Biochemist: The target is a DUF1318 domain-containing protein from Enterobacterales, and the binder is a nanobody.

Target, possibly one domain of the protein: MKIQLAVILVALSLFSGNGWALTLNEARTQGRVGETLNGYLVALQTDAETQALVSEINKARSASYQQLAESNNIPPDEVAKMAGQKLVARAKPGEYVQGINGKWLRK

Starting nanobody: QLQLVESGGGLVQAGGSMRLSCAASGSGDFFILGWHRQAPGKQRELVAAIVEYYGDYDDSVKGRFTISRDNTKNTVYLQMNSLKVEDTAVYYCARQVIEPGGAYIYWGQGTQVTVSS

Predicted complex (target, then binder):
């Protein structure tokens, strides 16, 4: 009985770059995420890639809101609300935002 | 790139006045415009800020310091009156922006204010 071990060298280095990951700009323009008045994104699609992006962005936002809150002696939730108002106002045509009544609007 | 340039610092006698300026060389949708200071051996602390709907001041400077802005010059000012020796510090302007990726702070290089008795 002879065993032939085929060592398969997989050239994965060609796809180690960022070209395969969903970007925030792509997700916003494709309607996969929406802005809220509380300063955080919501996933509008249920796929794992969209959920992972939203989680990553909201973690970064939360950390930056906390830092601003500490630097300016402002409650973190107030920073987030003010940021949410600004992000909703700046959303581009075709992007999704949450209105004051909680309903989604496409700009 | 956004760059902040402070000016107006220097040496002043106690009881005197001084005006600091902070000009921006770029554009941005600024969220908070402020002045902070760092005295020798102390942490950087907030002095005054313009927050979207209101201004706020540290208690130690209320009634003596006034923050203002001139949007046509993209400049923020700190008018400091009735200066005290304890106001001696490096003063930093800060401008804070909101981006979809998060909130960011841009700092000036700082300007020394020295109040002598």
């Amino acid at each position: 009985m002879k065993i032939q071990l085929a060592v398969i060298l997989v050239a994965l280095s060609l796809f180690s770059g960022n070209g395969w990951a969903l970007t925030l700009n792509e997700a916003r323009t494709q309607g996969r995420v929406g802005e809220t008045l509380n300063g955080y994104l919501v996933a509008l699609q249920t796929d794992a890639e969209t959920q992972a992006l939203v989680s990553e962005i909201n973690k970064a936002r939360s950390a930056s809101y906390q830092q601003l809150a500490e630097s300016n002696n402002i409650p973190p939730d107030e920073v987030a609300k003010m940021a949410g108002q600004k992000l909703v106002a700046r959303a581009k045509p075709g992007e999704y935002v949450q209105g004051i009544n909680g309903k989604w609007l496409r700009k | 790139q956004l760059q902040l340039v402070e000016s107006g610092g220097g040496l002043v006698q106690a009881g005197g006045s001084m005006r600091l300026s902070c000009a921006a060389s770029g554009s941005g949708d600024f969220f908070i415009l402020g002045w902070h200071r760092q005295a020798p051996g102390k942490q950087r602390e907030l002095v005054a800020a313009i927050v979207e709907y209101y201004g706020d001041y540290d208690d130690s400077v209320k009634g003596r310091f006034t923050i203002s802005r001139d949007n046509t010059k993209n400049t923020v000012y700190l008018q400091m009156n009735s200066l005290k020796v304890e106001d001696t510090a490096v003063y930093y302007c800060a401008r804070q922006v909101i981006e979809p990726g998060g909130a960011y702070i841009y700092w000036g290089q700082g300007t020394q204010v020295t109040v002598s008795s």

Where do they meet?

Structural biologist: On a mostly helical surface, where target residues L68, I74, V79, M82, A83 and L87 offer hydrophobic contacts. The site also includes R61, S64 and Y65, the basic K86 and R90, and N72 leading into a loop. Every structure and outcome here is a computational prediction, not a measurement. Numbering is sequential along each chain, not by an antibody scheme.

Biochemist: Each candidate is made from the best design so far, the template, and compared with it. What does P100→L in CDR3 do?

Structural biologist: It ranks worse. The proline rests against target R28 and L87, with a backbone hydrogen bond to R61, whereas the leucine candidate cannot be placed reliably. The ring may help shape the loop.

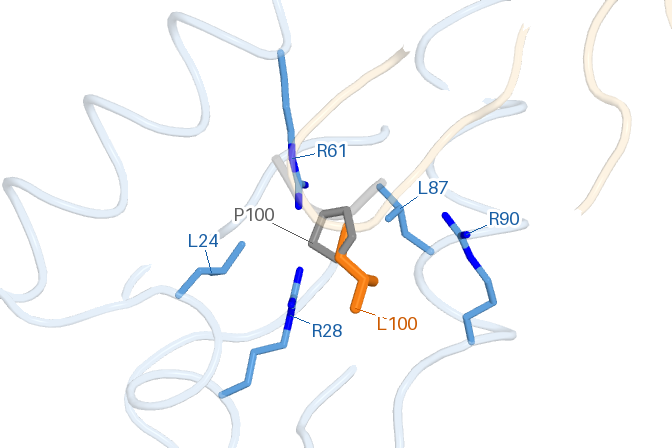
P100→L near target R28, R61 and L87, with the old side chain gray, the new one orange and target residues blue. Only one of the repeated predictions is pictured each time, with dashes for its possible hydrogen bonds; the description keeps to bonds found in a majority of the models.

Biochemist: And E52→F in CDR2?

Structural biologist: A weaker binder is expected. The glutamate only grazes target M82 and K86, and phenylalanine yields no trustworthy complex, so the contacts don't explain the loss.

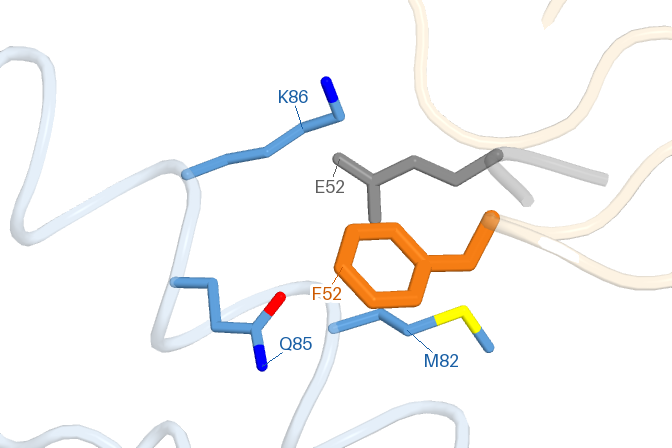
E52→F near target M82, Q85 and K86.

Biochemist: What about V51→L in CDR2 with Q96→I in CDR3?

Structural biologist: That candidate ranks far better and becomes the template. L51 keeps valine's contacts with target I74 and M82 and also reaches E78 and V79. I96 stays against target L68, trading a hydrogen bond to N72 for contact with M82. Nanobody L33 and H36 now engage N72, and Y54 meets target P75, though some packing by nanobody F31, I32 and P100 goes. Fuller coverage of the hydrophobic patch probably helps, but neither mutation can be credited alone.

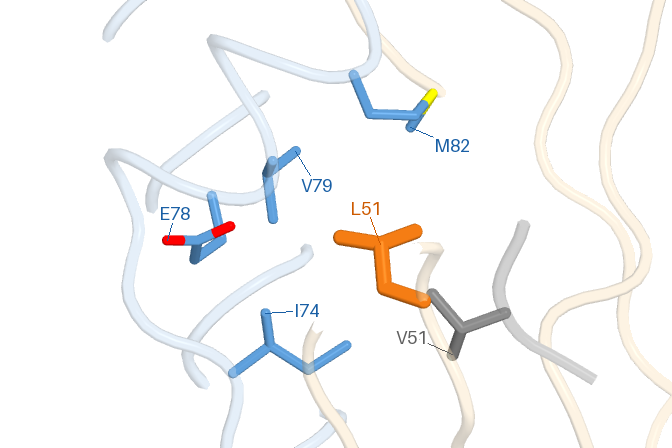
V51→L near target I74, E78, V79 and M82.

Biochemist: How does I98→V in CDR3 fare?

Structural biologist: It ranks worse. Valine retains target A83, K86 and L87 and the backbone hydrogen bond to R90. Being a carbon shorter, it misses M82 in this template, which may be the cost.

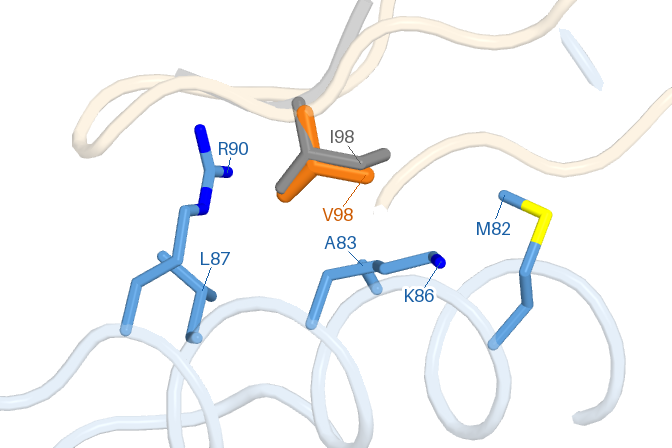
I98→V near target M82, A83, K86, L87 and R90.

Biochemist: Suppose D29→Y, Y54→D and G101→L come together, one in each CDR?

Structural biologist: The result is expected to be a much weaker binder. Y29 lies against target K86 and R90 but loses the salt bridge to R90, and D54 gives up target I74 and P75. L101 keeps the backbone bond to target R61 and adds I57, apparently too little to compensate.

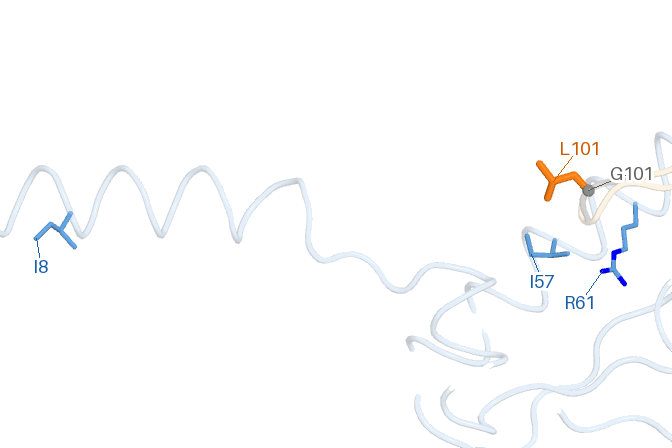
G101→L near target I57 and R61.

Biochemist: What happens with E52→N?

Structural biologist: It ranks better and is carried forward. Glutamate only brushes target Q85, while asparagine hydrogen-bonds to E78, although nanobody D29 stops packing against K86. A neutral amide plausibly suits that acidic neighbour better than a negative charge does.

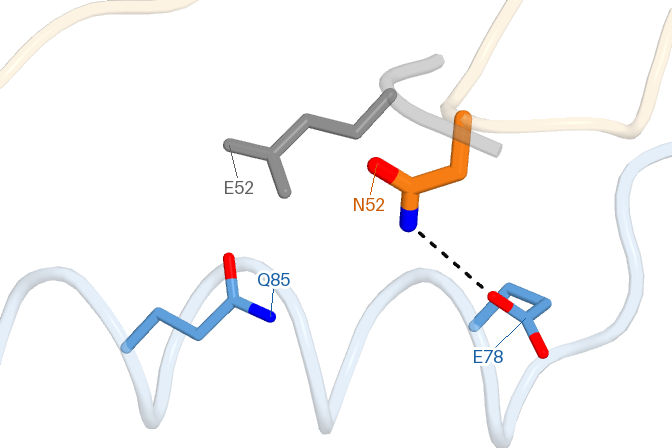
E52→N near target E78 and Q85.

Biochemist: And D29→I?

Structural biologist: The ranking is essentially unchanged, so the template stays. Isoleucine exchanges the salt bridge to target R90 for packing against K86 and R90. Nanobody G28 gains a backbone hydrogen bond to R90, while I98 loses its own, along with contact to M82 and K86. Gains and losses seem to cancel.

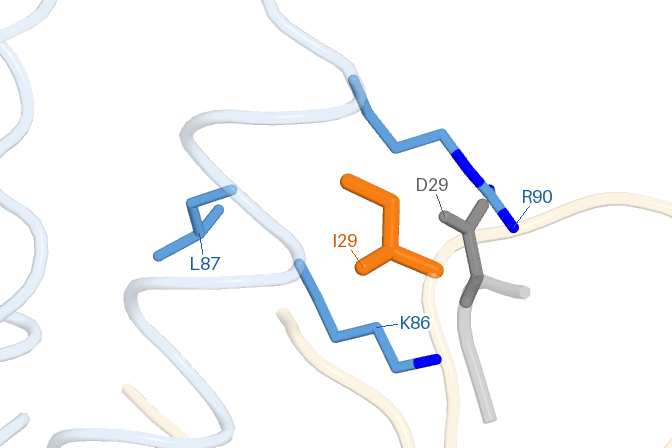
D29→I near target K86, L87 and R90.

Biochemist: What of F31→Y in CDR1, with I98→V and I105→T in CDR3?

Structural biologist: This is expected to be a stronger binder, and all three mutations enter the template. Both before and after, position 31 only skims target M82 and K86, as does 105 with L68 and N72. V98 keeps isoleucine's contacts, this time including M82, and nanobody D29 gains a salt bridge to K86. Since I98→V alone ranks worse in the earlier template, its effect may depend on its surroundings.

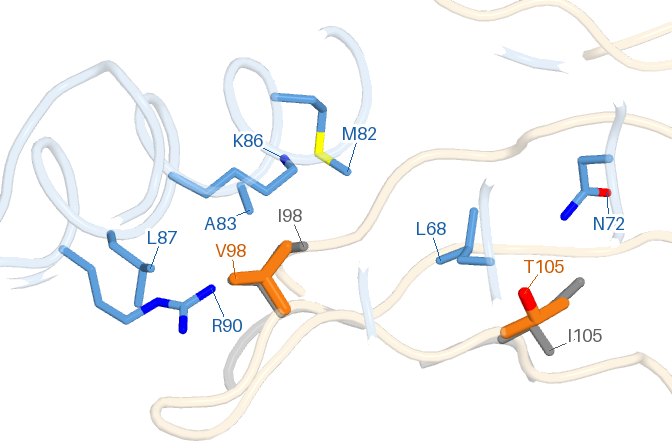
I98→V and I105→T near target L68, N72, M82, K86 and R90.

Biochemist: How about A103→D in CDR3?

Structural biologist: It ranks far worse. Alanine sits against target Y65 while its backbone hydrogen-bonds to S64. With aspartate, no dependable arrangement emerges, perhaps because a charge is costly to bury there.

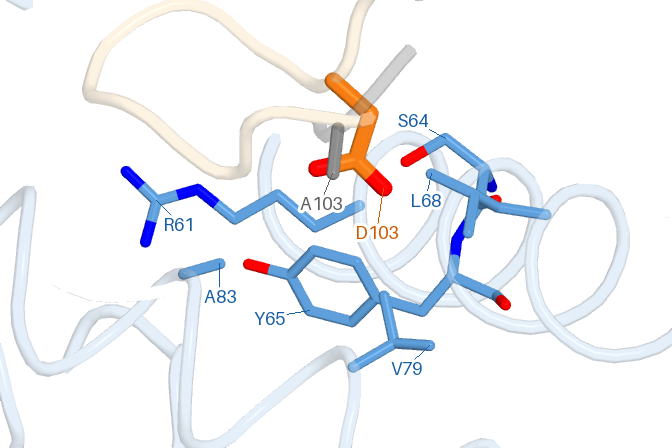
A103→D, laid onto the template's pose, near target S64, Y65 and L68.

Biochemist: And next door, G102→N?

Structural biologist: A much weaker binder is predicted. Glycine only lightly touches target R61, S64 and Y65, yet asparagine leaves the placement uncertain. The loop may need glycine's small size or unusual backbone angles.

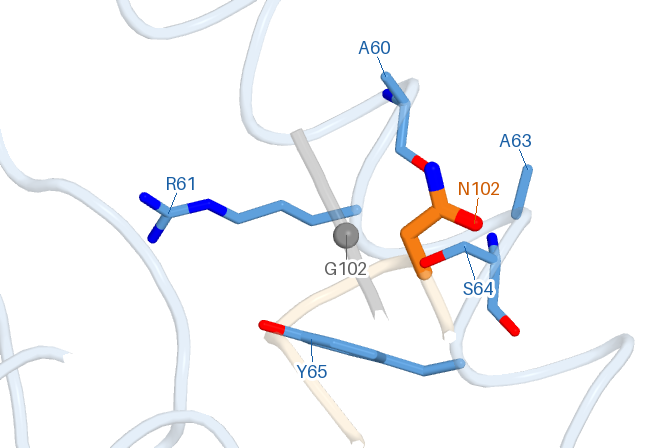
G102→N, laid onto the template's pose, near target R61, S64 and Y65.

Biochemist: What does D29→W do alongside A49→Y and D56→G in CDR2?

Structural biologist: Together they rank far worse. W29 leans on target R90 but forfeits the salt bridges to K86 and R90. Position 49 shifts from target N72 to I74, and G56 loses aspartate's hydrogen bond and packing with N73. Nanobody L46, L51 and Y54 also shed contacts, so the blame cannot be assigned to one mutation.

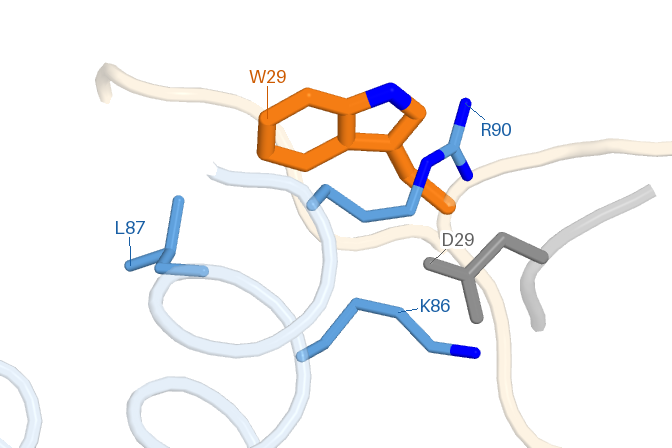
D29→W near target K86, L87 and R90.

Biochemist: And A103→W with Y104→H?

Structural biologist: That pair is expected to give a far weaker binder. In the template, A103 contacts target S64 and Y65, and Y104 rests on S64; the candidate has no reliable fit. Tryptophan may be too bulky, though histidine could contribute.

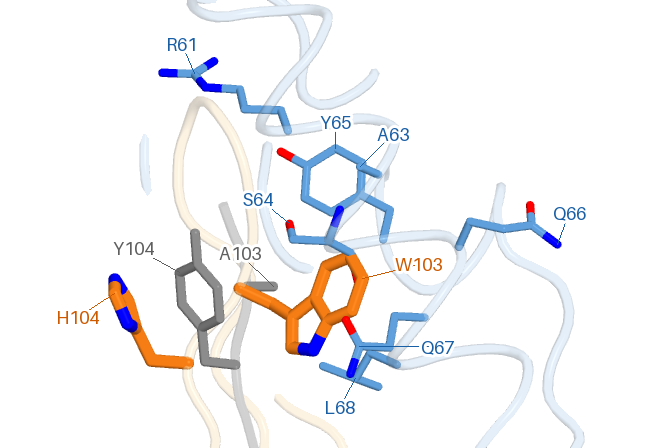
A103→W and Y104→H, laid onto the template's pose, near target S64, Y65 and L68.

Biochemist: What about Y54→S with G102→Q?

Structural biologist: It ranks far worse, and its position on the target is unresolved. Serine removes the ring that lies on target P75, while glutamine adds bulk near R61, S64 and Y65. Either could matter.

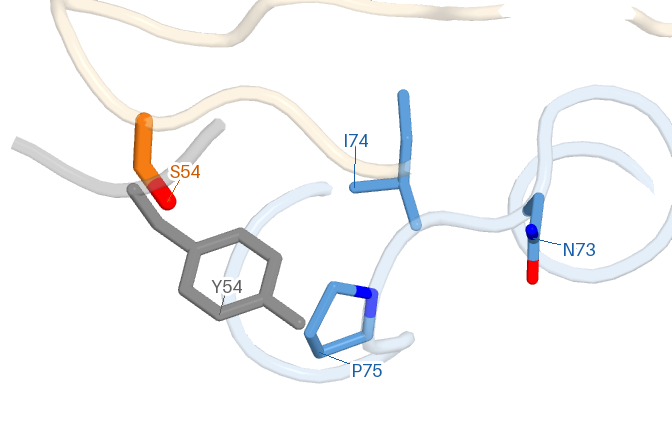
Y54→S near target N73, I74 and P75.

Biochemist: How do F30→L and L33→V in CDR1 fare with A103→P?

Structural biologist: The prediction is a much weaker binder, with no convincing complex. In the template, F30 hardly reaches target K86, and L33 contacts N72. Valine shortens that reach, and proline at 103 could distort the backbone that bonds to target S64, but the effects aren't separable.

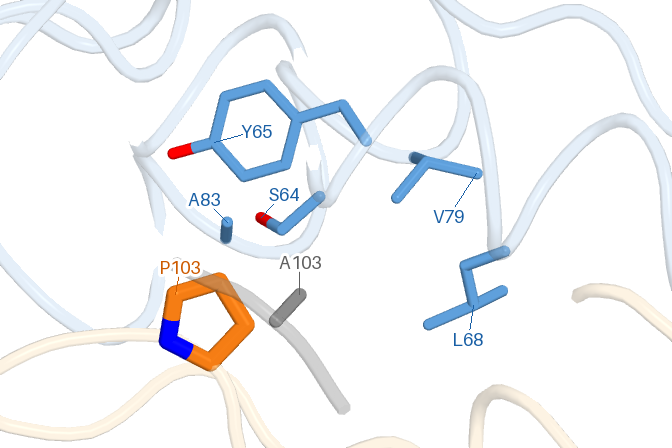
A103→P, laid onto the template's pose, near target S64, Y65 and L68.

Biochemist: And A103→S alone?

Structural biologist: It ranks far worse. Serine adds only a hydroxyl, yet the nanobody can no longer be positioned with confidence. This suggests that the spot beside target Y65 wants a side chain both small and nonpolar.

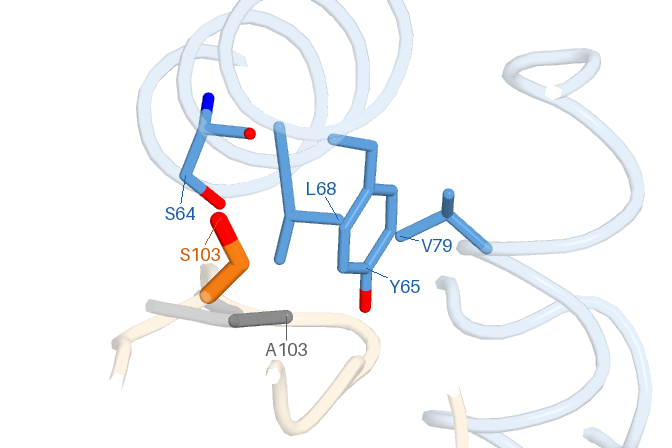
A103→S, laid onto the template's pose, near target S64, Y65, L68 and V79.

Biochemist: What does N52→K do?

Structural biologist: The candidate is expected to be a weaker binder. Asparagine only just touches target E78 in this template, and lysine finds no stable partner despite its complementary charge. Nanobody Y31 and T105 gain contacts, but L51 loses target I74 and V79, and Y54 loses P75, which may outweigh them.

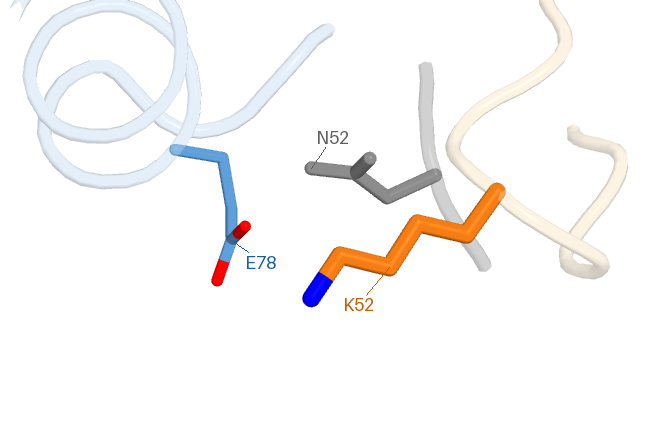
N52→K near target E78.

Biochemist: And D29→N, I96→V and P100→N?

Structural biologist: They rank far worse, with no credible binding mode. The mutations remove the charge that pairs with target K86 and R90, shorten the side chain on L68 and M82, and probably loosen the loop at R61. Their individual shares are unknown.

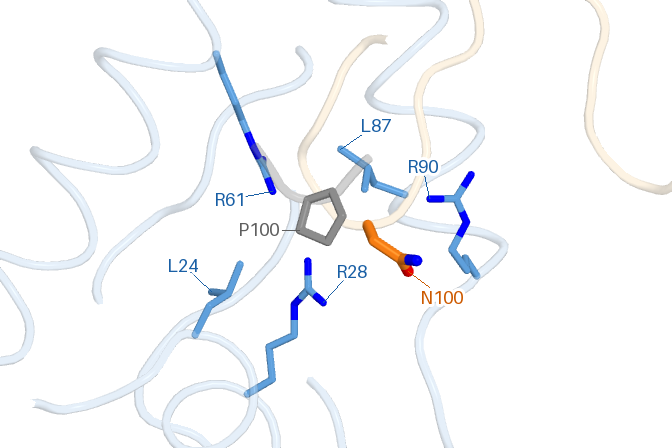
P100→N, laid onto the template's pose, near target R28, R61 and L87.

Biochemist: Which design is best overall?

Structural biologist: The one carrying F31→Y, V51→L, E52→N, Q96→I, I98→V and I105→T. It ranks far better than the start, and its interface is predicted with confidence.

Its sequence is: QLQLVESGGGLVQAGGSMRLSCAASGSGDFYILGWHRQAPGKQRELVAAILNYYGDYDDSVKGRFTISRDNTKNTVYLQMNSLKVEDTAVYYCARIVVEPGGAYTYWGQGTQVTVSS

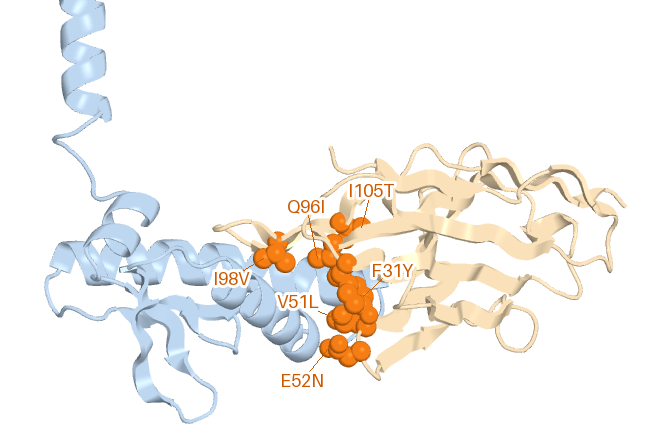
The final complex, with the target pale blue, the nanobody pale orange and side chains that differ from the start as orange spheres.

Biochemist: So what does this target want from a binder?

Structural biologist: The predictions favor aliphatic side chains around target M82, supplied by nanobody L51, I96 and V98, with isoleucine also fitting at 98. Along target N72 to P75, they favor packing from nanobody L33, L46, A49 and Y54, and hydrogen bonds from H36 and D56. Nanobody D29 pairs with target K86 and R90, although isoleucine does about as well in an earlier template. At nanobody position 52, asparagine is preferred to glutamate, phenylalanine or lysine.

Against target R61, S64 and Y65, the predictions favor keeping the compact CDR3 stretch of P100, G101, G102 and A103, with its backbone hydrogen bonds. Every candidate that alters it ranks worse, so avoid replacing the proline or adding bulk or polarity, above all at 102 and 103.